Recognition of Ycf40 by a nanobody

The surface covered by the binder on Ycf40, a protein of Cyanidioschyzon merolae, is made of strands near the amino terminus, neighbouring loops and part of a helix. The binder is a nanobody of 126 residues, numbered sequentially rather than by an antibody scheme. Nothing here has been assayed: structures and effects on binding alike are computed.

Target sequence: MLVIYINGHLTLFKRVMTLQELLDFLKAPLHLITVELNGKVVPSGQWKSISLKSRDRLEIITFAPGG

Starting nanobody: QVQLVESGGGLVQAGDSLRLSCAASGRTDNILAMGWFRQALGKEREFVAVIVWSDGSPYYTDSVKGRFTISRDNAKNTVYLQMNSLKPEDTAVYYCARADGDFVTISIPGSSNIYWGQGTQVTVSS

Backbone model:
């Protein structure tokens, strides 16, 4: 069980995931986002190596081109 | 079919305590979590507390930490919310919520994996 905050919203998953797996599951636009984990920016090269833990706080910041 | 029955709401003074209960019926082998949301007049429904059904781990919104305690009774499929040191800003309709399945965003009402009770009014006067 993985229980994390995503952009301030509590989100529950039945299985553990890496940061990359979570972003893929959410279908995030990977080339348009900045990801902060527990207040620290995580470069995209590290996303596959980070296993998310319950109580993690994830901020996904998407650059919207106009609207 | 899933049914949720809340009880325990009421009118109290600031500083008082209340205990909410919510009993789940129907299929119970698919419960991911149970918890509480609240909706104050003119505001959107907001997350209050949730307890993970498999291991009993509690999660709270920041404004209730240290004052509210969520707990469960697995044998009765019942979740409880002990609300201590109540403040007027805690005034709201409190909704029991049950999340089933593999994935849910708790703070988004209308998810197909979330079941809601009818709500119980909590009013805290100053």
């Amino acid at each position: 069980m993985l229980v994390i905050y995503i952009n301030g919203h509590l989100t529950l998953f039945k299985r553990v995931m890496t940061l990359q797996e979570l972003l893929d599951f959410l279908k995030a636009p990977l080339h348009l986002i900045t990801v902060e984990l527990n207040g620290k920016v995580v470069p995209s090269g590290q996303w596959k190596s980070i296993s998310l833990k319950s109580r993690d706080r994830l901020e996904i910041i998407t650059f919207a081109p106009g609207g | 079919q899933v049914q949720l029955v809340e009880s325990g709401g009421g009118l109290v003074q600031a500083g008082d305590s209340l205990r909410l209960s919510c009993a789940a019926s129907g299929r119970t082998d698919n419960i991911l979590a149970m918890g509480w949301f609240r909706q104050a007049l003119g505001k959107e429904r907001e997350f209050v507390a949730v307890i993970v059904w498999s291991d009993g781990s509690p999660y709270y919104t920041d404004s209730v930490k240290g004052r509210f305690t969520i707990s469960r009774d697995n044998a009765k499929n019942t979740v409880y919310l002990q609300m201590n040191s109540l403040k007027p800003e805690d005034t709201a309709v409190y909704y029991c919520a049950r999340a089933d399945g593999d994935f849910v965003t708790i703070s988004i009402p209308g998810s197909s994996n979330i079941y809601w009770g009818q709500g119980t009014q909590v009013t805290v006067s100053s």

On the target, the strands supply V3, Y5 and H9 through F13, the helix F25 and L26, and the loops M1, K14, S54 and R55. The starting nanobody has no reliably predicted position on the target. Each candidate is made from the working design, the best so far, and compared with it.

1. If L32W/G101I/I106P were made, binding would probably be compromised. The candidate enlarges a CDR1 side chain and restricts the CDR3 backbone by removing a glycine and adding a proline. The model cannot place it with confidence, so contacts offer no explanation.

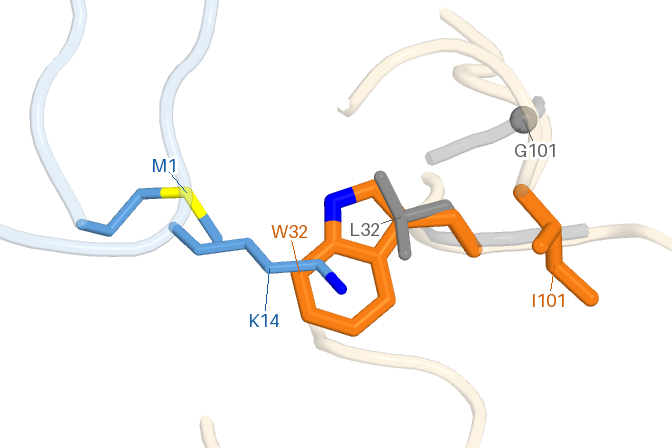
L32W and G101I near target M1 and K14, with the old binder laid onto the new pose; old side chains are gray, new ones orange and target residues blue. Dashes in these pictures mark polar contacts in a single prediction; the text counts only contacts that most of the models share.

2. The thing to know about L32W/P58Q/D102R is that it is predicted to weaken the interaction. Tryptophan returns in CDR1, CDR2 loses a proline and a CDR3 charge is reversed. The binding mode stays uncertain, and no single mutation can be blamed.

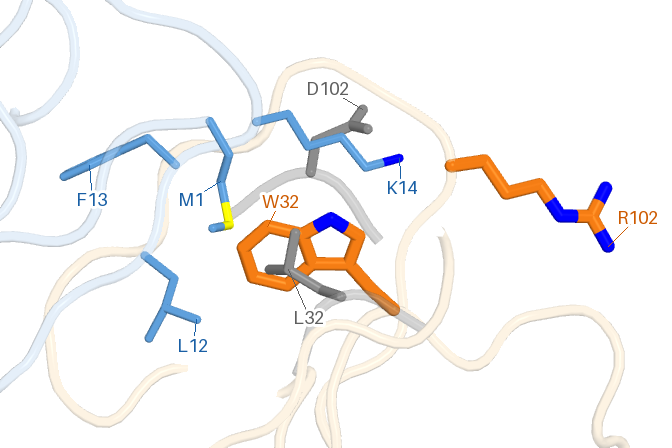
L32W and D102R with target M1, L12, F13 and K14.

3. The mutant Y59E/D102N/V104I is classed by prediction as affinity-reducing. It trades a CDR2 aromatic ring for an acid, neutralizes a CDR3 acid and lengthens a valine. With no dependable structure of the complex, the cause is unresolved.

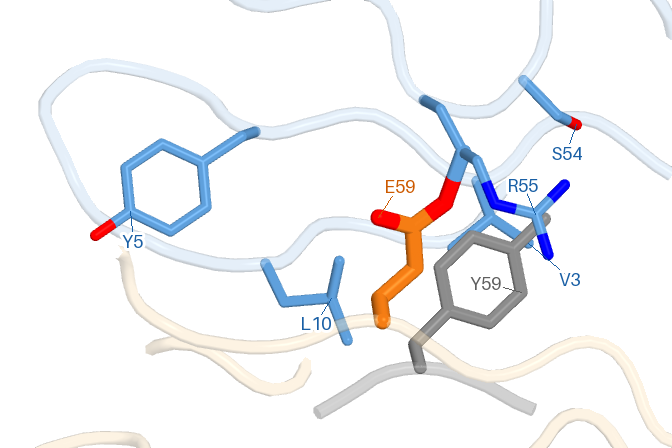
Y59E with target V3, Y5, L10, S54 and R55.

4. Per the model, V104F probably does little to affinity. Neither the valine nor the larger phenylalanine in CDR3 gives a settled binding mode, so the tie says little about what this position accepts. The starting sequence remains the working design.

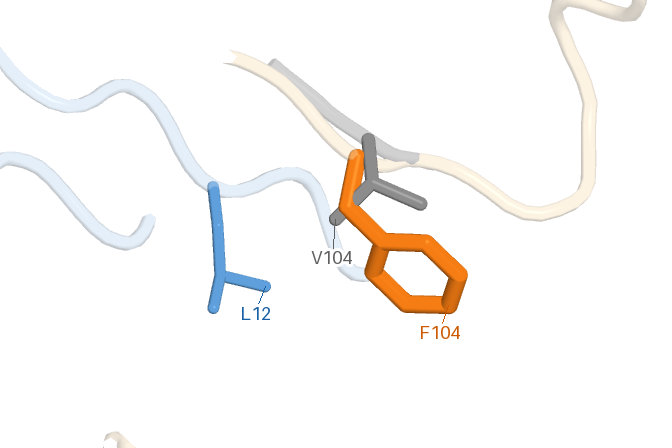
V104F beside target L12.

5. If F103N were made, binding would probably be about the same. A small amide replaces a hydrophobic ring in CDR3, but both versions dock too uncertainly for their contacts to be compared. The mutation is not kept.

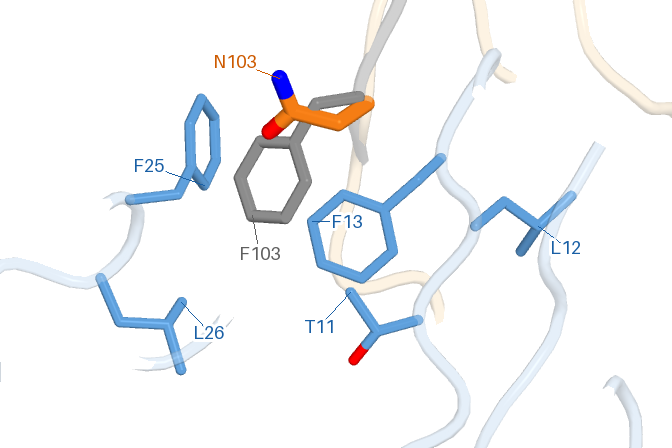
F103N with target T11, L12, F13, F25 and L26.

6. For Y59R, the prediction is a weaker interaction. A flexible cation takes the place of the CDR2 tyrosine. Although the loss belongs to this mutation alone, there is still no trustworthy interface from which to explain it.

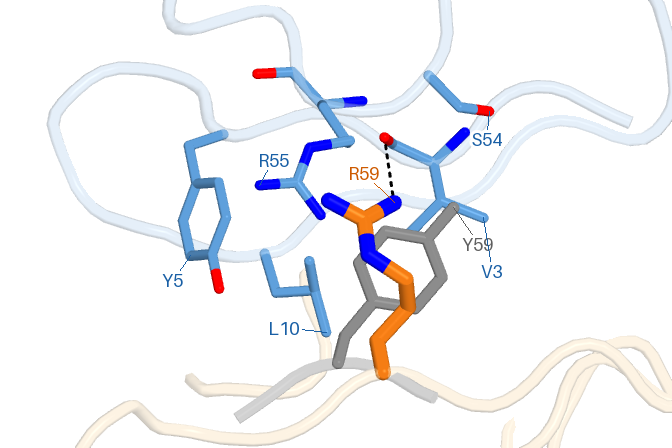
Y59R with target V3, Y5, L10, S54 and R55.

7. V52N falls in the affinity-enhancing class, as computed. The complex now takes a definite arrangement, with the new CDR2 asparagine against target M1. A small polar side chain may suit the exposed end of the target chain, although this contact hardly explains why the whole binder settles. The candidate becomes the working design.

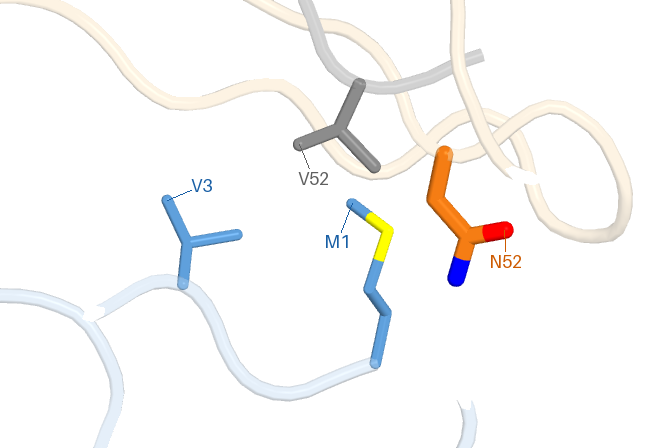
V52N with target M1 and V3.

8. According to the model, F103Y/I106F/S107K probably boosts affinity. In CDR3, Y103 keeps the phenylalanine's contacts with target T11, F13, F25 and L26, and K107 lies against target H9 as the serine did. F106 retains the main-chain hydrogen bond to target L10 and the contact with L12, and now also rests on L10, which the binder's framework F37 ceases to touch. Wider coverage of these leucines may help, but no mutation is tested alone. All three are carried forward.

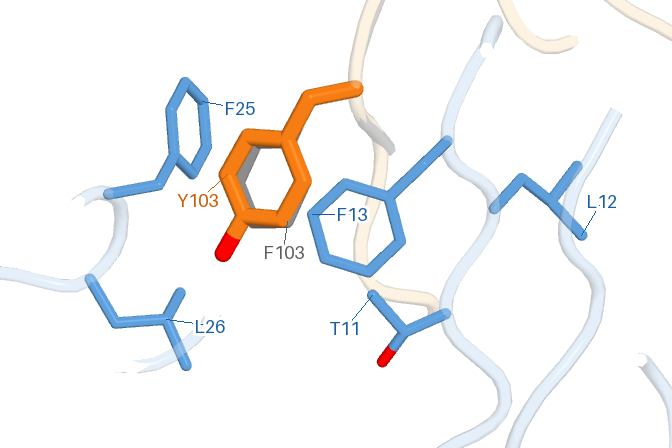
F103Y with target T11, L12, F13, F25 and L26.

9. Were K107H made, binding would probably be little changed. Histidine meets target H9 just as lysine does, which suggests that this contact does not need a long, charged side chain. The working design keeps K107.

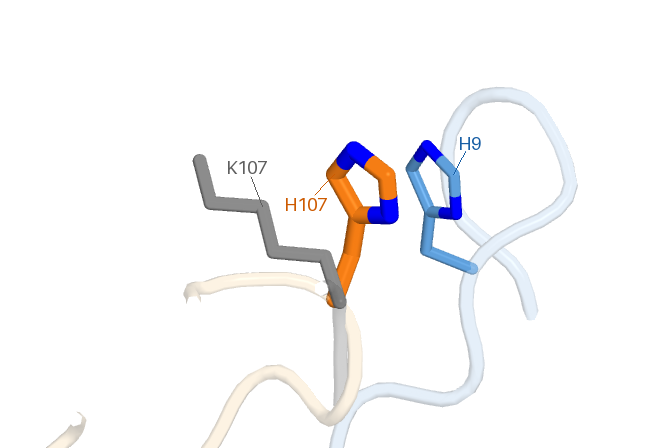
K107H beside target H9.

10. The point about N52I is that it is expected to weaken the interaction greatly. Isoleucine reaches beyond target M1 to V3 and L12, and binder V104 gains contact with L12. However, binder A33 and Y59 both lose M1, Y59 now touches target R55, and a backbone hydrogen bond linking binder Y60 to R55 disappears. Since valine also fares worse than asparagine here, a branched hydrophobic group may disturb the fit around M1.

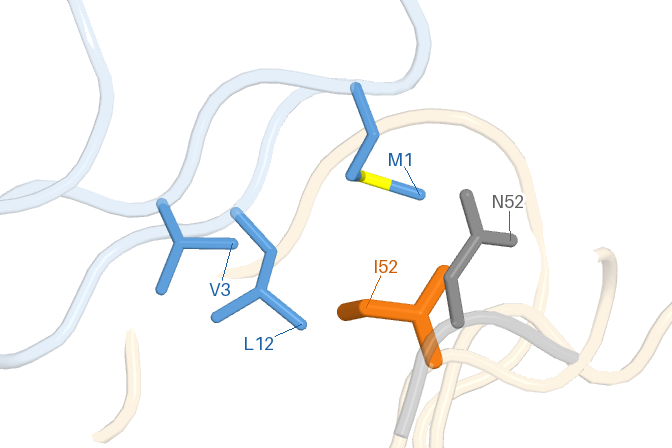
N52I with target M1, V3 and L12.

11. The computed classification of D102E is roughly affinity-neutral. Either CDR3 acid lies against target K14, forms a salt bridge with it and makes a main-chain hydrogen bond to it. The flexible lysine presumably accommodates the extra methylene. D102 stays.

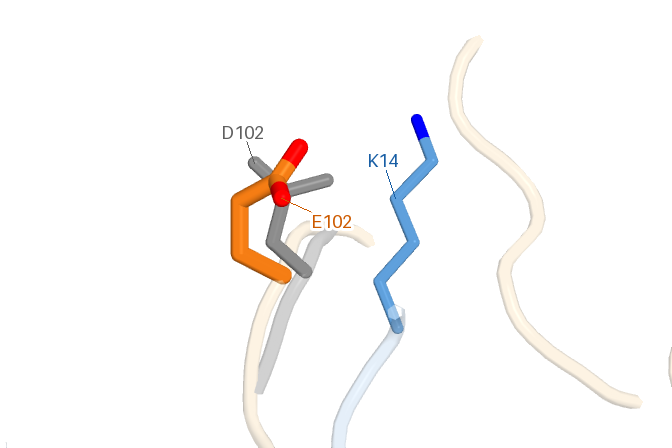
D102E beside target K14.

12. In the model's estimate, L32G lowers affinity sharply. The CDR1 leucine touches target M1, L12 and the side of K14, whereas with glycine the binder can no longer be placed reliably. Removing the side chain probably leaves this largely nonpolar patch uncovered and may loosen the loop.

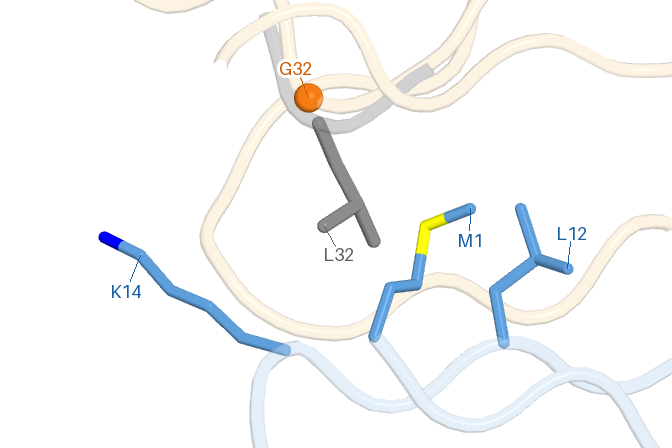
L32G with target M1, L12 and K14, the variant laid onto the earlier design's pose.

13. With Y59D, binding would probably be compromised. The CDR2 tyrosine covers target M1, V3 and S54, and aspartate gives these up for a salt bridge with target R55. An exposed ion pair seems a poor exchange for the ring's packing. The earlier loss with arginine also fits a preference for the ring over either charge.

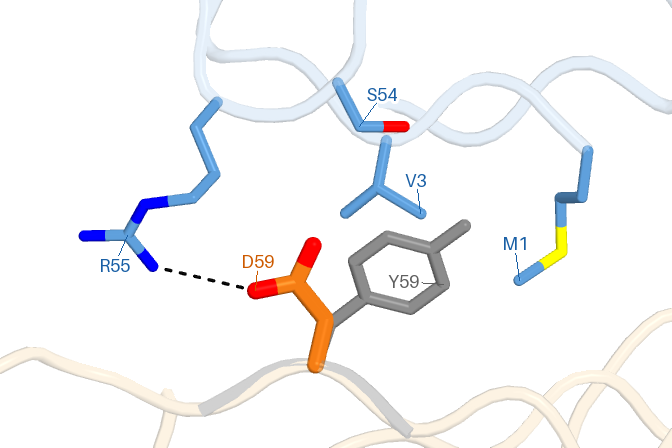
Y59D with target M1, V3, S54 and R55.

14. What matters about L32Y is that it is predicted to weaken the interaction severely. The leucine's contacts with target M1, L12 and K14 give way to an uncertain binding mode. Taken with the glycine result, this suggests a space that needs filling but cannot take a rigid, bulky ring.

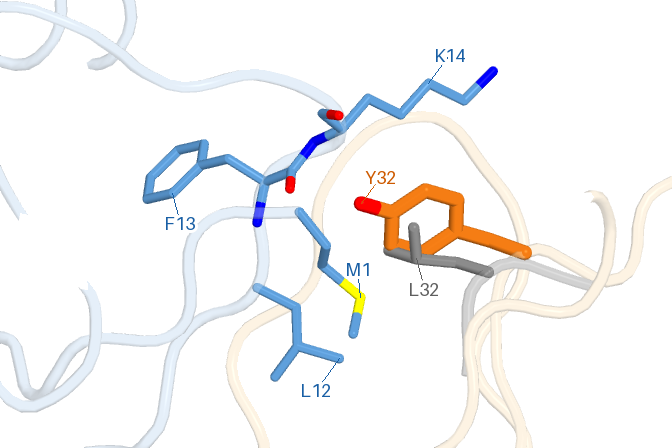
L32Y with target M1, L12, F13 and K14.

15. The mutant V104N is predicted to be strongly affinity-reducing. Its main-chain hydrogen bond to target L12 survives, and binder T105 even gains a hydrogen bond to target T11, so the contacts do not account for the loss. Valine favors an extended backbone more than asparagine does, and may better support CDR3 along the target strand.

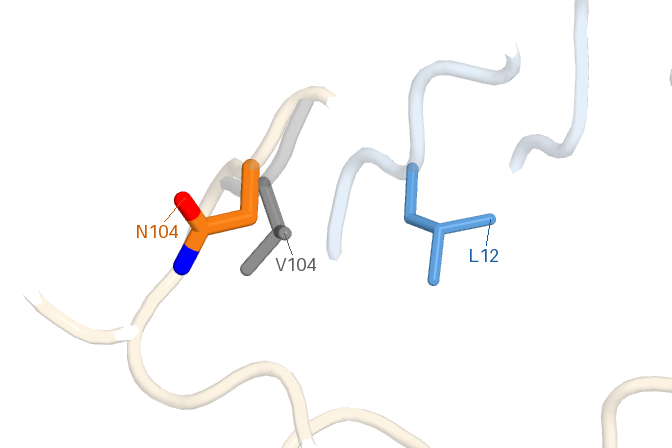
V104N beside target L12.

16. Per the model, L32V/Y103W/V104F probably lowers affinity a great deal. The mutations shorten the leucine over target M1, L12 and K14, enlarge the ring at target F13, F25 and L26, and add bulk where the backbone pairs with L12. No credible binding mode remains, and the three effects cannot be separated.

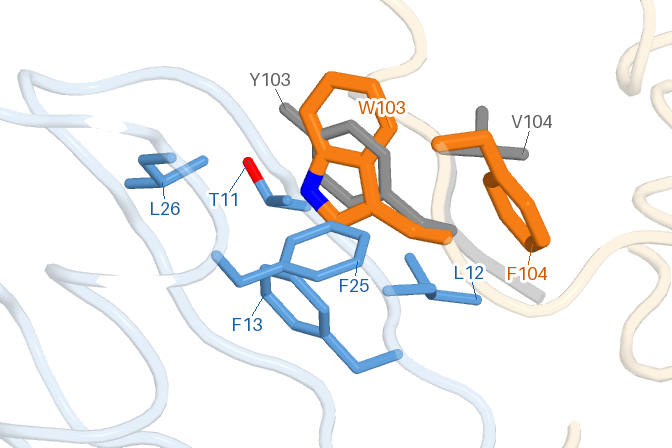
Y103W and V104F with target T11, L12, F13, F25 and L26.

17. If V50I were made, binding would probably be improved. The CDR2 valine only grazes target V3 and L12, while isoleucine makes full contact with L12. The added carbon appears to close a small hydrophobic gap while preserving the branched shape. The mutation joins the working design.

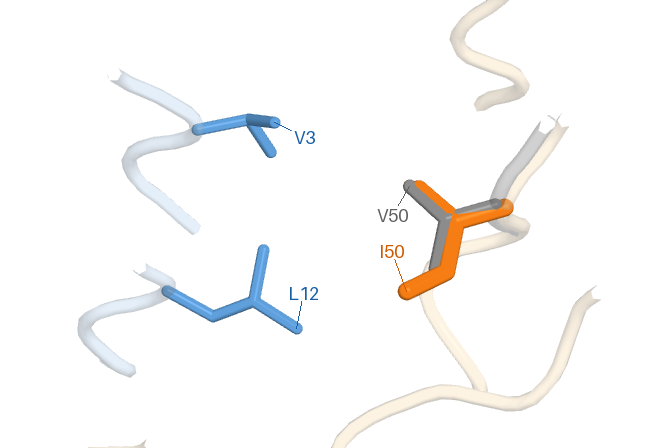
V50I with target V3 and L12.

18. The thing to note about A33W/Y59Q/V104L is that it is expected to weaken the interaction drastically. Beforehand, binder A33 touches target M1, Y59 covers M1, V3 and S54, and V104 pairs with L12. Afterwards the binder's position is uncertain. Crowding by tryptophan, loss of the tyrosine ring and the change of branching at 104 are all possible causes.

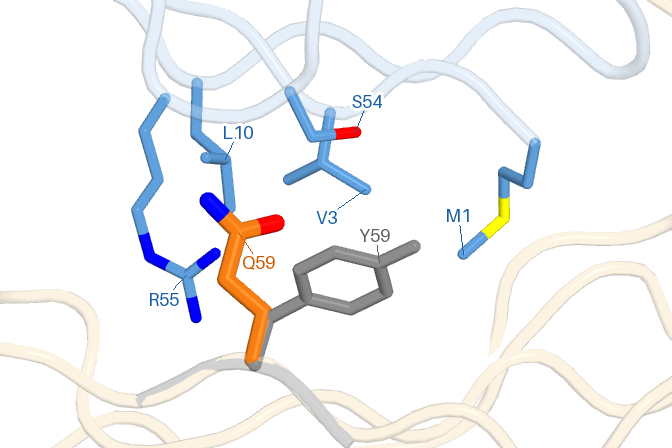
Y59Q with target M1, V3, L10, S54 and R55, the variant laid onto the earlier design's pose.

19. V104H is classed by the model as strongly affinity-reducing. As with asparagine, the main-chain bond to target L12 persists and binder T105 gains a hydrogen bond to target T11. The contacts again leave the loss unexplained, though both results suggest that a polar side chain is a poor substitute for valine. The working design is unchanged.

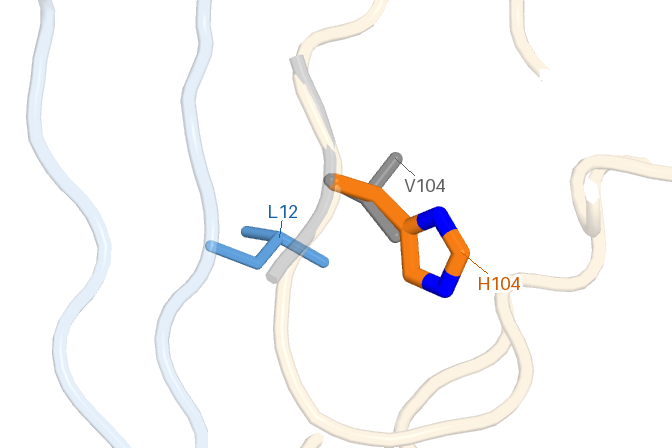
V104H beside target L12.

The best design overall is candidate 17, which carries V50I/V52N/F103Y/I106F/S107K. It is predicted to bind far better than the starting nanobody, with moderate confidence in the modelled interface.

Final nanobody: QVQLVESGGGLVQAGDSLRLSCAASGRTDNILAMGWFRQALGKEREFVAIINWSDGSPYYTDSVKGRFTISRDNAKNTVYLQMNSLKPEDTAVYYCARADGDYVTFKIPGSSNIYWGQGTQVTVSS

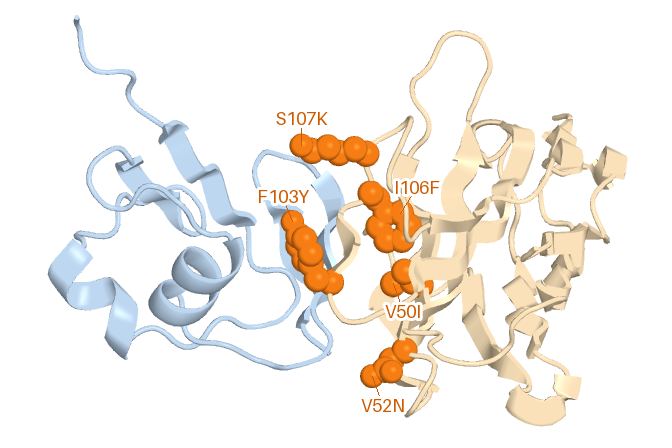
The final complex, with the target pale blue, the binder pale orange and side chains that differ from the start as orange spheres.

The predictions favor a binder whose CDR3 runs along the target strand, with the main chains of binder positions 102, 104 and 106 hydrogen-bonded to target K14, L12 and L10. Position 102 suits an acid of either length facing K14, and 104 suits valine. The best design has aromatic rings at 103, over target F13, F25 and L26, and at 106, over L10 and L12, although their separate contributions are unknown. Position 107, beside target H9, accepts lysine or histidine.

Around target M1, V3 and L12, the predictions favor closely fitted side chains: leucine at binder position 32, isoleucine at 50, asparagine at 52 and tyrosine at 59. They disfavor glycine or tyrosine at 32, branched hydrophobic residues at 52, a charge at 59 and polar residues at 104. An added salt bridge or hydrogen bond is not enough on this surface, where the modelled gains come with the existing packing preserved or modestly extended.